The target is thioredoxin: MMAPITGTANIDKVLTEGDVILGFSAPWCGYCRRLRPMVEKLSGEIETPIYGINVDEDEEIAKRYEVETIPTLIYFHEGKPVNRIIGYGNVGYNDLKSFVEKASQ

The starting binder is a nanobody of 122 residues: EVQLVESGGGVVQPGRSLRLSCAASGFTLSDYFMHWVRQAPGKGLEWIGNIWDEEDTDYNPSLKSLVTISRDDSTNTLYLQMNSLRAEDTAIYYCAREDHHAVRLKDGFDYWGKGTLVTVSS

Predicted complex (target, then binder):
Amino acid sequence: MMAPITGTANIDKVLTEGDVILGFSAPWCGYCRRLRPMVEKLSGEIETPIYGINVDEDEEIAKRYEVETIPTLIYFHEGKPVNRIIGYGNVGYNDLKSFVEKASQ
Amino acid sequence: EVQLVESGGGVVQPGRSLRLSCAASGFTLSDYFMHWVRQAPGKGLEWIGNIWDEEDTDYNPSLKSLVTISRDDSTNTLYLQMNSLRAEDTAIYYCAREDHHAVRLKDGFDYWGKGTLVTVSS
Repeated sequence: MMAPITGTANIDKVLTEGDVILGFSAPWCGYCRRLRPMVEKLSGEIETPIYGINVDEDEEIAKRYEVETIPTLIYFHEGKPVNRIIGYGNVGYNDLKSFVEKASQ
Repeated sequence: EVQLVESGGGVVQPGRSLRLSCAASGFTLSDYFMHWVRQAPGKGLEWIGNIWDEEDTDYNPSLKSLVTISRDDSTNTLYLQMNSLRAEDTAIYYCAREDHHAVRLKDGFDYWGKGTLVTVSS
């Protein structure tokens, strides 16, 4: 299950606690709403935690990782981004699985 | 040419209802998430809600009980129904088409209408 996270300190902390996926979204984002069920399914099938970031609340984190579109997921290993996927309308569950598989290799 | 033209604004008494229209041309409404957004005088943009289809709508929680978004695909027209209007609902109301290239609300839409003014005054 994708847990919400807010605040630079909280986000920095989870980035030090092993592999993590950050999902960038906003309440107003329709395409984010369509992607959410697939992200929730992925979260139940992998061990890597997924945290949701509301870009309205954490614009500085979005800037730090050069997130210019939403929805975007970024896979972090040892506090560094190692893969990202931009969730344009054609992104499906298999694309999310591939994104995780490539990052964990 | 993509165009969005809002209409139906005006002066209305508190407690009344009002329906705004947004006529779209140059694209088919059902191919996009369509939104209503408002801006009160001197304030930032406030998201009202969006629609993909009649069974896929979402609303700003603070406005959810007061608004309904719908559309008529045969006329390519988007609607915003507002009920129990209050003075704080005075704003310019915009319809907008969602784009994937933004982290901020104002930048999340590639086309906007010019807006229609609603003034709620007793």

Residues are numbered sequentially along each chain, without an antibody numbering scheme. The structures and binding outcomes here are all predictions, with no experimental measurements behind them.

The site centers on the target's W28, C29, G30 and Y31, where a loop runs into a helix bearing the positively charged R33 and R34. Nearby lie the target loops around I70 and Y88. In the starting nanobody, F33 of CDR1 rests against target G30, Y31 and R34, while framework residue W47 covers target P27 and W28. In CDR2, N50 hydrogen-bonds to target R33 and the W28 backbone, W52 leans on target R34, and D56 and D58 form salt bridges with target R33. In CDR3, E98 hydrogen-bonds to the target backbone at G30 and Y31, and H101 lies against target Y88.

Each mutant is made from the best design so far, the incumbent, and compared with it.

The first mutant carries D58A in CDR2, and is predicted to bind about as tightly as the starting design. Alanine gives up the salt bridge with target R33 and only grazes that arginine. The bridge appears dispensable, perhaps because binder D56 also pairs with R33. The starting design remains the incumbent.

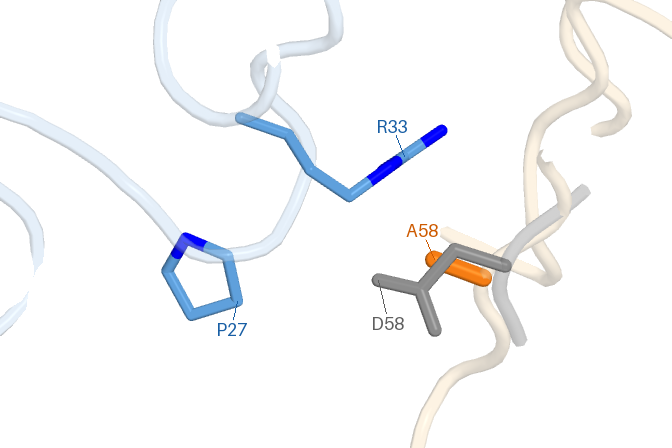
D58A beside target P27 and R33, with the old side chain in gray, the new one in orange and target residues in blue. Throughout, dashed lines are the polar contacts of just the one model drawn; the text goes by what most predictions agree on, which may be fewer bonds.

With H101G, A102F and L105S in CDR3, predicted recognition of the target is far poorer. In the incumbent, H101 lies against target Y88, A102 brushes target T69 and I70, and L105 brushes target W28. The mutant cannot be placed on the target with confidence, so there are no new contacts to show which replacement does the damage.

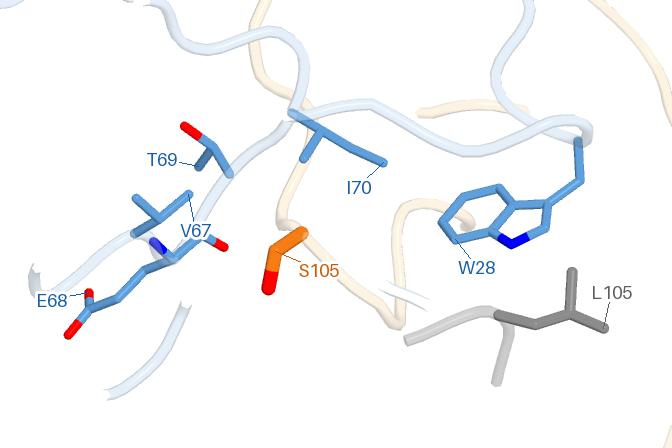
L105S, with the mutant laid onto the earlier pose, near target W28 and V67 to I70.

Relative to the incumbent, T57R in CDR2 with H100L and R104Q in CDR3 is expected to disfavor complex formation. L100 settles against target Y31, which histidine only skimmed, and Q104 reaches target E59, where arginine had no stable partner. Binder position 57 stays at the fringe of target R33. An arginine there may repel it, but the contacts alone do not explain the decline.

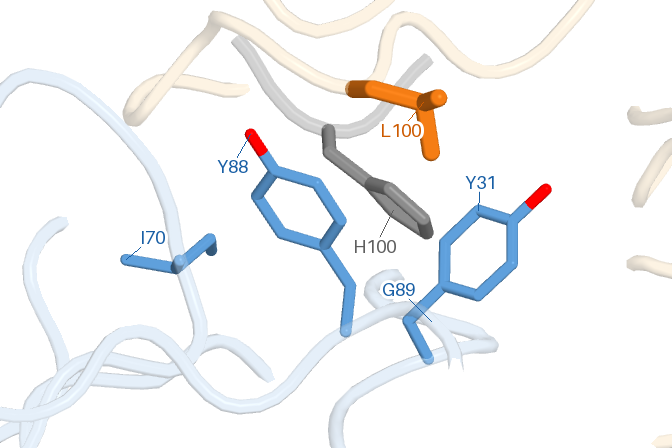
H100L with target Y31, I70, Y88 and G89.

The mutant combining Y32L in CDR1 with E98R and V103T in CDR3 is modelled to bind less tightly. L32 loses a faint contact with target Y31, while T103 sits more firmly than valine did, against target V55 and V67 to T69. R98 lies on target W28 and lacks glutamate's hydrogen bonds to the target backbone at G30 and Y31. That loss is a plausible cause, since the exposed amides at the start of a helix suit a carboxylate.

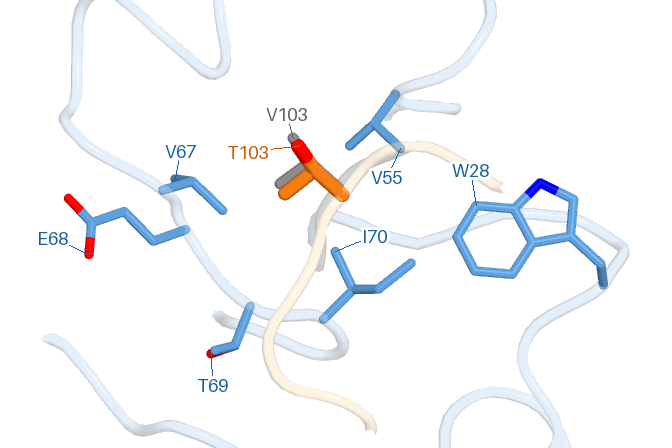
V103T among target W28, V55 and V67 to I70.

With D31I, D56E and L105I, one in each CDR, computed recognition is poorer than in the incumbent. Binder E56 extends its salt bridging from target R33 to R34 as well, but binder I31 loses a light contact with target Y31, and I105, like leucine, only grazes target W28. Binder E98 also stops packing against target G30. The added charge pairing is not enough to carry this combination.

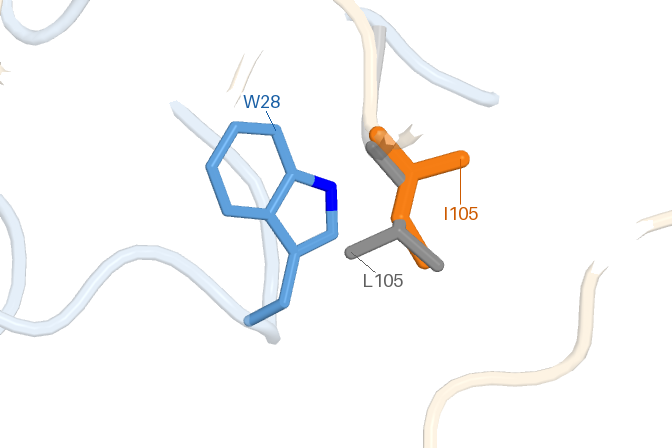
L105I next to target W28.

W52F in CDR2, together with V103I and R104S in CDR3, is predicted to favor complex formation. Phenylalanine keeps tryptophan's contact with target R34. Where valine only skimmed the target, the longer I103 presses against its V67, E68 and I70, and S104 comes within light reach of target W28. Binder D56 gains a backbone hydrogen bond with target R33, though binder E98 loses packing against target G30. Better hydrophobic filling at 103 is a reasonable inference, but no replacement is isolated. All three are carried forward in the new incumbent.

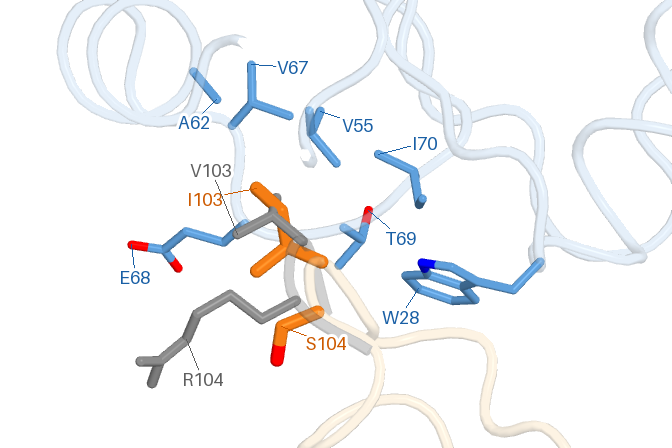
V103I and R104S with target W28, V55, A62 and V67 to I70.

The F52I mutant is expected to bind less tightly than this incumbent. Isoleucine lies against target R33 instead of R34, and nearby binder N50 loses its hydrogen bond to the backbone of target W28. Hydrophobicity alone seems insufficient here: a flat aromatic ring can lie along an arginine in a way that a branched aliphatic chain cannot.

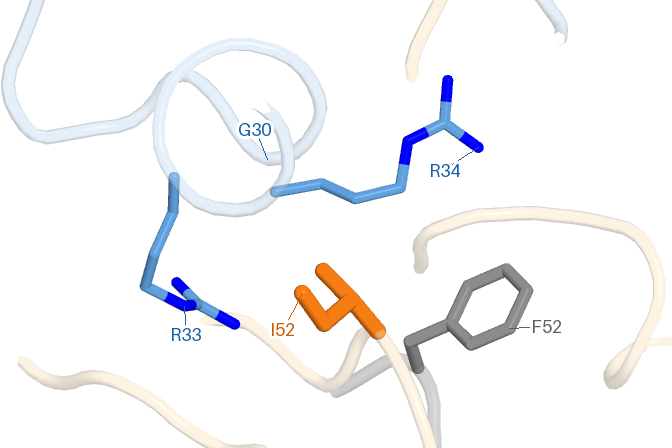
F52I beside target G30, R33 and R34.

In the CDR3 mutant with I103L, S104N and L105T, predicted recognition is far poorer. L103 still meets target V67 and E68 but trades I70 for T69, and the slight contact at binder position 104 moves from target W28 to E68. L105 rests on target W28 in the incumbent, whereas the smaller, polar threonine finds no lasting partner. Losing that hydrophobic contact may matter most, and a new hydrogen bond from binder H100 to target Y31 does not rescue the mutant.

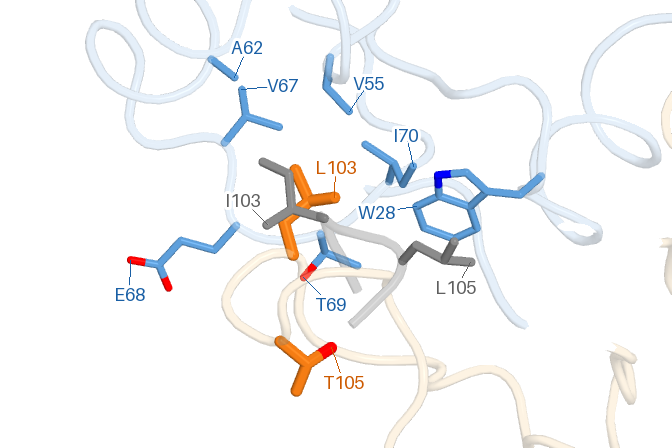
I103L and L105T near target W28, V55 and V67 to I70.

Taken together, F52Y, A102G and I103L seem to leave modelled complex formation about unchanged. Tyrosine preserves the aromatic contact with target R34, and G102, like alanine, touches the target only lightly. L103 moves onto target W28 and C29 and forms a main-chain hydrogen bond with target I70. Elsewhere binder H100 bonds to the backbone of target G89, while binder W47 loses target P27. Gains and losses may roughly cancel, and the incumbent stays.

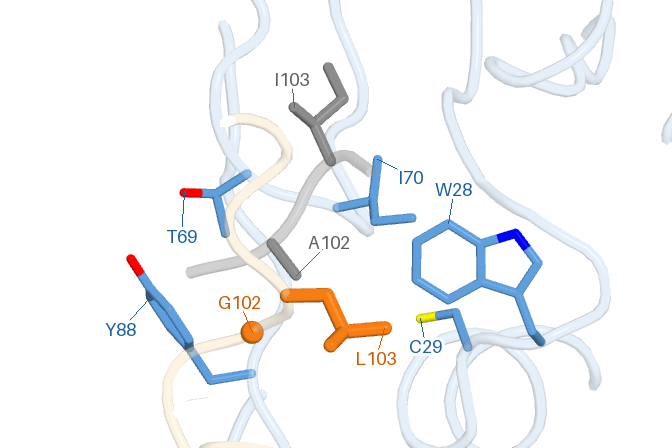
I103L and A102G, with the old binder laid onto the new pose, near target W28, C29, T69, I70 and Y88.

The E98S mutant is computed to bind less tightly than the incumbent. Glutamate reaches from CDR3 to lie against target C29 and Y31 and hydrogen-bond to the backbone of G30 and Y31, whereas serine makes no stable contact. This single replacement supports the idea that the start of the target helix needs an acceptor long enough to reach it.

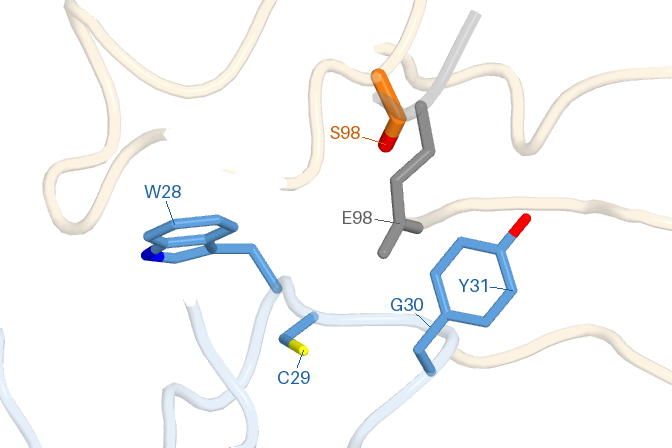
E98S facing target W28, C29, G30 and Y31.

With D56Y in CDR2, predicted recognition is poorer. Tyrosine lies against target R33 and R34, but gives up aspartate's salt bridges to them and its backbone hydrogen bond with R33. Its neighbors suffer too: binder N50 loses its hydrogen bond to target R33, and binder F52 comes off target R34. Both the missing charge and the added bulk probably contribute.

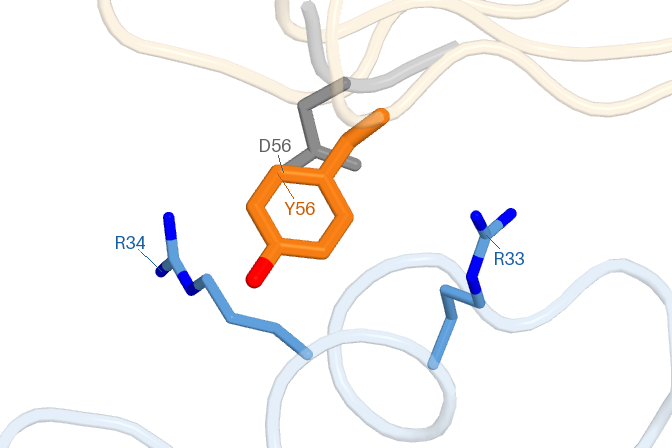
D56Y with target R33 and R34.

Relative to the incumbent, the combination of F33L, T57E and I103F is expected to disfavor complex formation strongly. It alters the binder ring covering target G30, Y31 and R34, a peripheral threonine near target R33, and the isoleucine against target V67, E68 and I70. No reliable pose emerges. Disturbing separate packing sites at once could be responsible, but their effects cannot be separated.

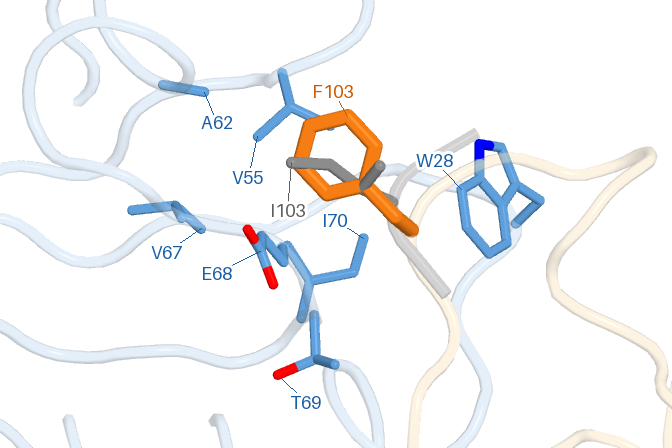
I103F with target W28, V55, A62 and V67 to I70.

The mutant carrying H101G alone is predicted to bind more tightly than the incumbent. Histidine only grazed target T69 and E68, and glycine sits lightly by target Y31, P71 and G87 to G89. The larger change is a shift in pose: binder I103 leaves target V67, settles on W28 and C29, and forms a main-chain hydrogen bond with target I70. Binder H100 comes off target Y88, and binder D56 loses its backbone bond with target R33. Glycine's small size and flexibility probably let CDR3 reseat. This mutant becomes the incumbent, although H101G earlier belonged to a combination that fared badly, so a group's outcome need not apply to each member.

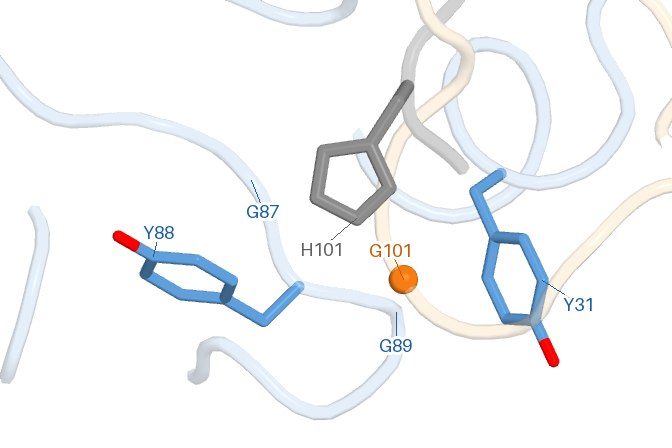
H101G, with the old binder laid onto the new pose, beside target Y31 and G87 to G89.

With F33Y, G101I and L105N, modelled recognition is far poorer. Binder Y33 gains a hydrogen bond to the backbone of target G30 but leaves R34, and I101 merely brushes target Y88. In the incumbent, L105 nestles among target V55, V67, E68 and I70 and pairs its backbone with E68; asparagine retains only a faint touch on E68. Binder I103 also loses its hold on target W28, C29 and I70. Bulk at 101 or polarity at 105 could each unseat the loop.

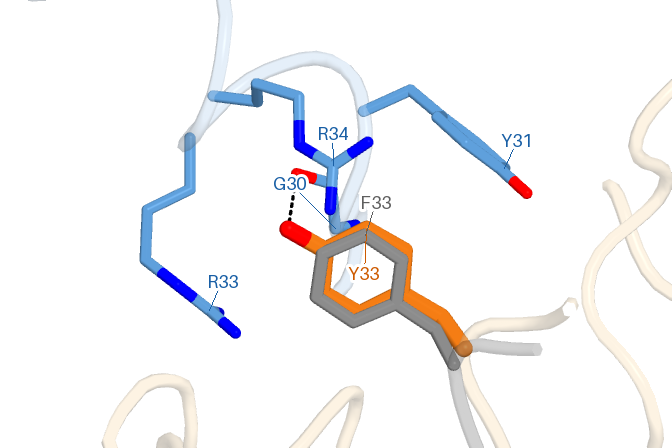
F33Y beside target G30, Y31, R33 and R34.

T57I, D58A and A102S are predicted to leave complex formation essentially unaffected. I57, like threonine, hardly reaches target R33, while A58 keeps some packing there without the salt bridge. S102 stays in loose contact around target T69, I70 and G87. These positions appear to tolerate such changes, and the incumbent is kept.

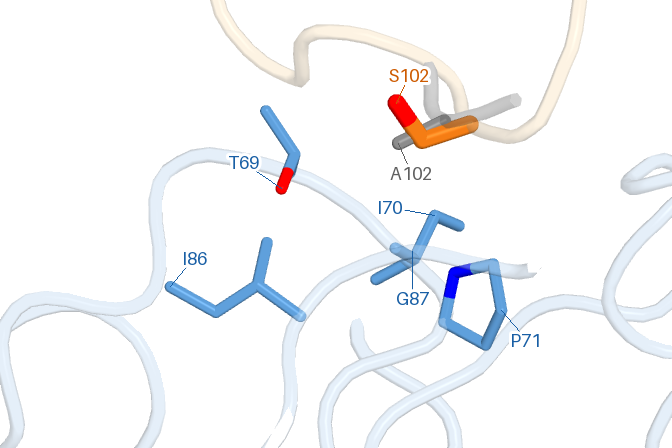
A102S among target T69, I70, P71, I86 and G87.

The mutant with T57I, D99G and A102S is expected to bind less tightly. Binder positions 57 and 99 remain marginal to target R33 and Y31, respectively, yet CDR3 rearranges. S102 pairs its backbone with target E68, and I103 moves to target V55, losing W28, C29 and the bond to I70. Since the previous mutant tolerated T57I and A102S, suspicion falls on D99G, which may change the loop's preferred shape.

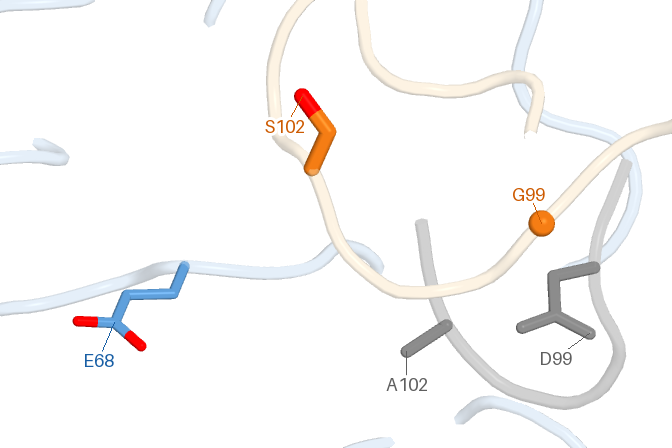
A102S and D99G, with the old binder laid onto the new pose, shown with target E68.

With D56N, D58Y and S104M, computed recognition is far poorer than in the incumbent. N56 only skims target R34 and Y58 lies on target R33, so the CDR2 salt bridges are gone. M104 trades light contact with target E68 and T69 for light contact with W28. The pose shifts, costing binder N50 its bond to target R33, F52 its contact with target R34, and E98 its bond to target Y31. Neutralizing this acidic patch is a likely, though unisolated, cause.

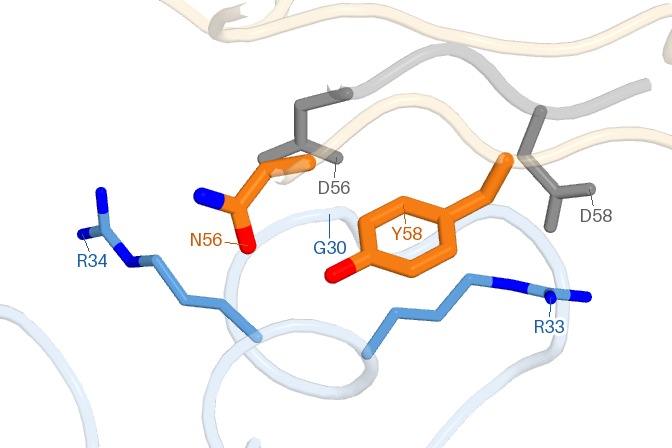
D58Y and D56N near target G30, R33 and R34.

D58A alone, now made on the current incumbent, seems to leave predicted complex formation about the same. Alanine loses both the salt bridge and the close packing with target R33. As in the starting design, a contact that looks valuable appears to contribute little. The incumbent retains D58.

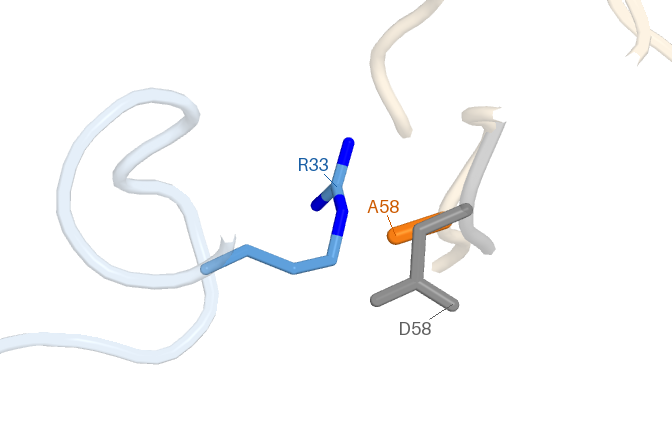
D58A next to target R33.

The mutant with G101E, I103T and S104E is modelled to bind far less tightly. E101 gains a main-chain hydrogen bond with target G89, and T103 keeps target W28 and the bond to I70 but loses C29. Binder E98 loses its bond to target Y31, although binder D99 and H100 gain backbone bonds there. E104, like serine, hovers by target E68 and T69. Repulsion from E68 and the cost of burying polar groups may outweigh the new hydrogen bonds.

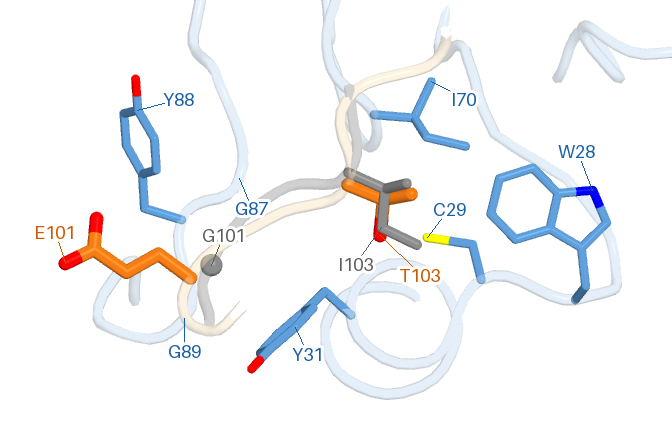
I103T and G101E with target W28, C29, Y31, I70 and G87 to G89.

The best design overall carries W52F, H101G, V103I and R104S. It is predicted to bind far better than the starting nanobody, with moderate confidence in the modelled interface.

Its sequence is: EVQLVESGGGVVQPGRSLRLSCAASGFTLSDYFMHWVRQAPGKGLEWIGNIFDEEDTDYNPSLKSLVTISRDDSTNTLYLQMNSLRAEDTAIYYCAREDHGAISLKDGFDYWGKGTLVTVSS

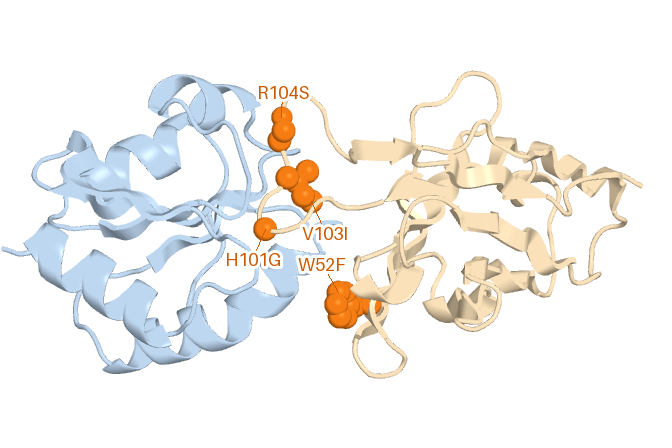
The whole final complex, with the target in pale blue, the binder in pale orange and side chains that differ from the start as orange spheres.

The predictions favor a binder that holds the target helix and the neighboring hydrophobic surface together. At the helix, they favor glutamate at binder position 98 for the backbone of target G30 and Y31, an aromatic ring at 52 for target R34, and aspartate at 56 for target R33 and R34. Binder F33, W47 and N50 complete this side, though none is tested alone, and the charge at binder 58 is optional.

In CDR3, they favor glycine at 101 and, on evidence from combined replacements, aliphatic side chains at 103 and 105. I103 covers target W28 and C29, L105 sits among target V55, V67 and I70, and their backbones pair with target I70 and E68, respectively. The predictions argue against shortening binder E98, removing the ring at 52 or stripping CDR2 of negative charge. Less certainly, they also argue against polar residues at binder 103 and 105, glycine at 99, and added acids near target E68.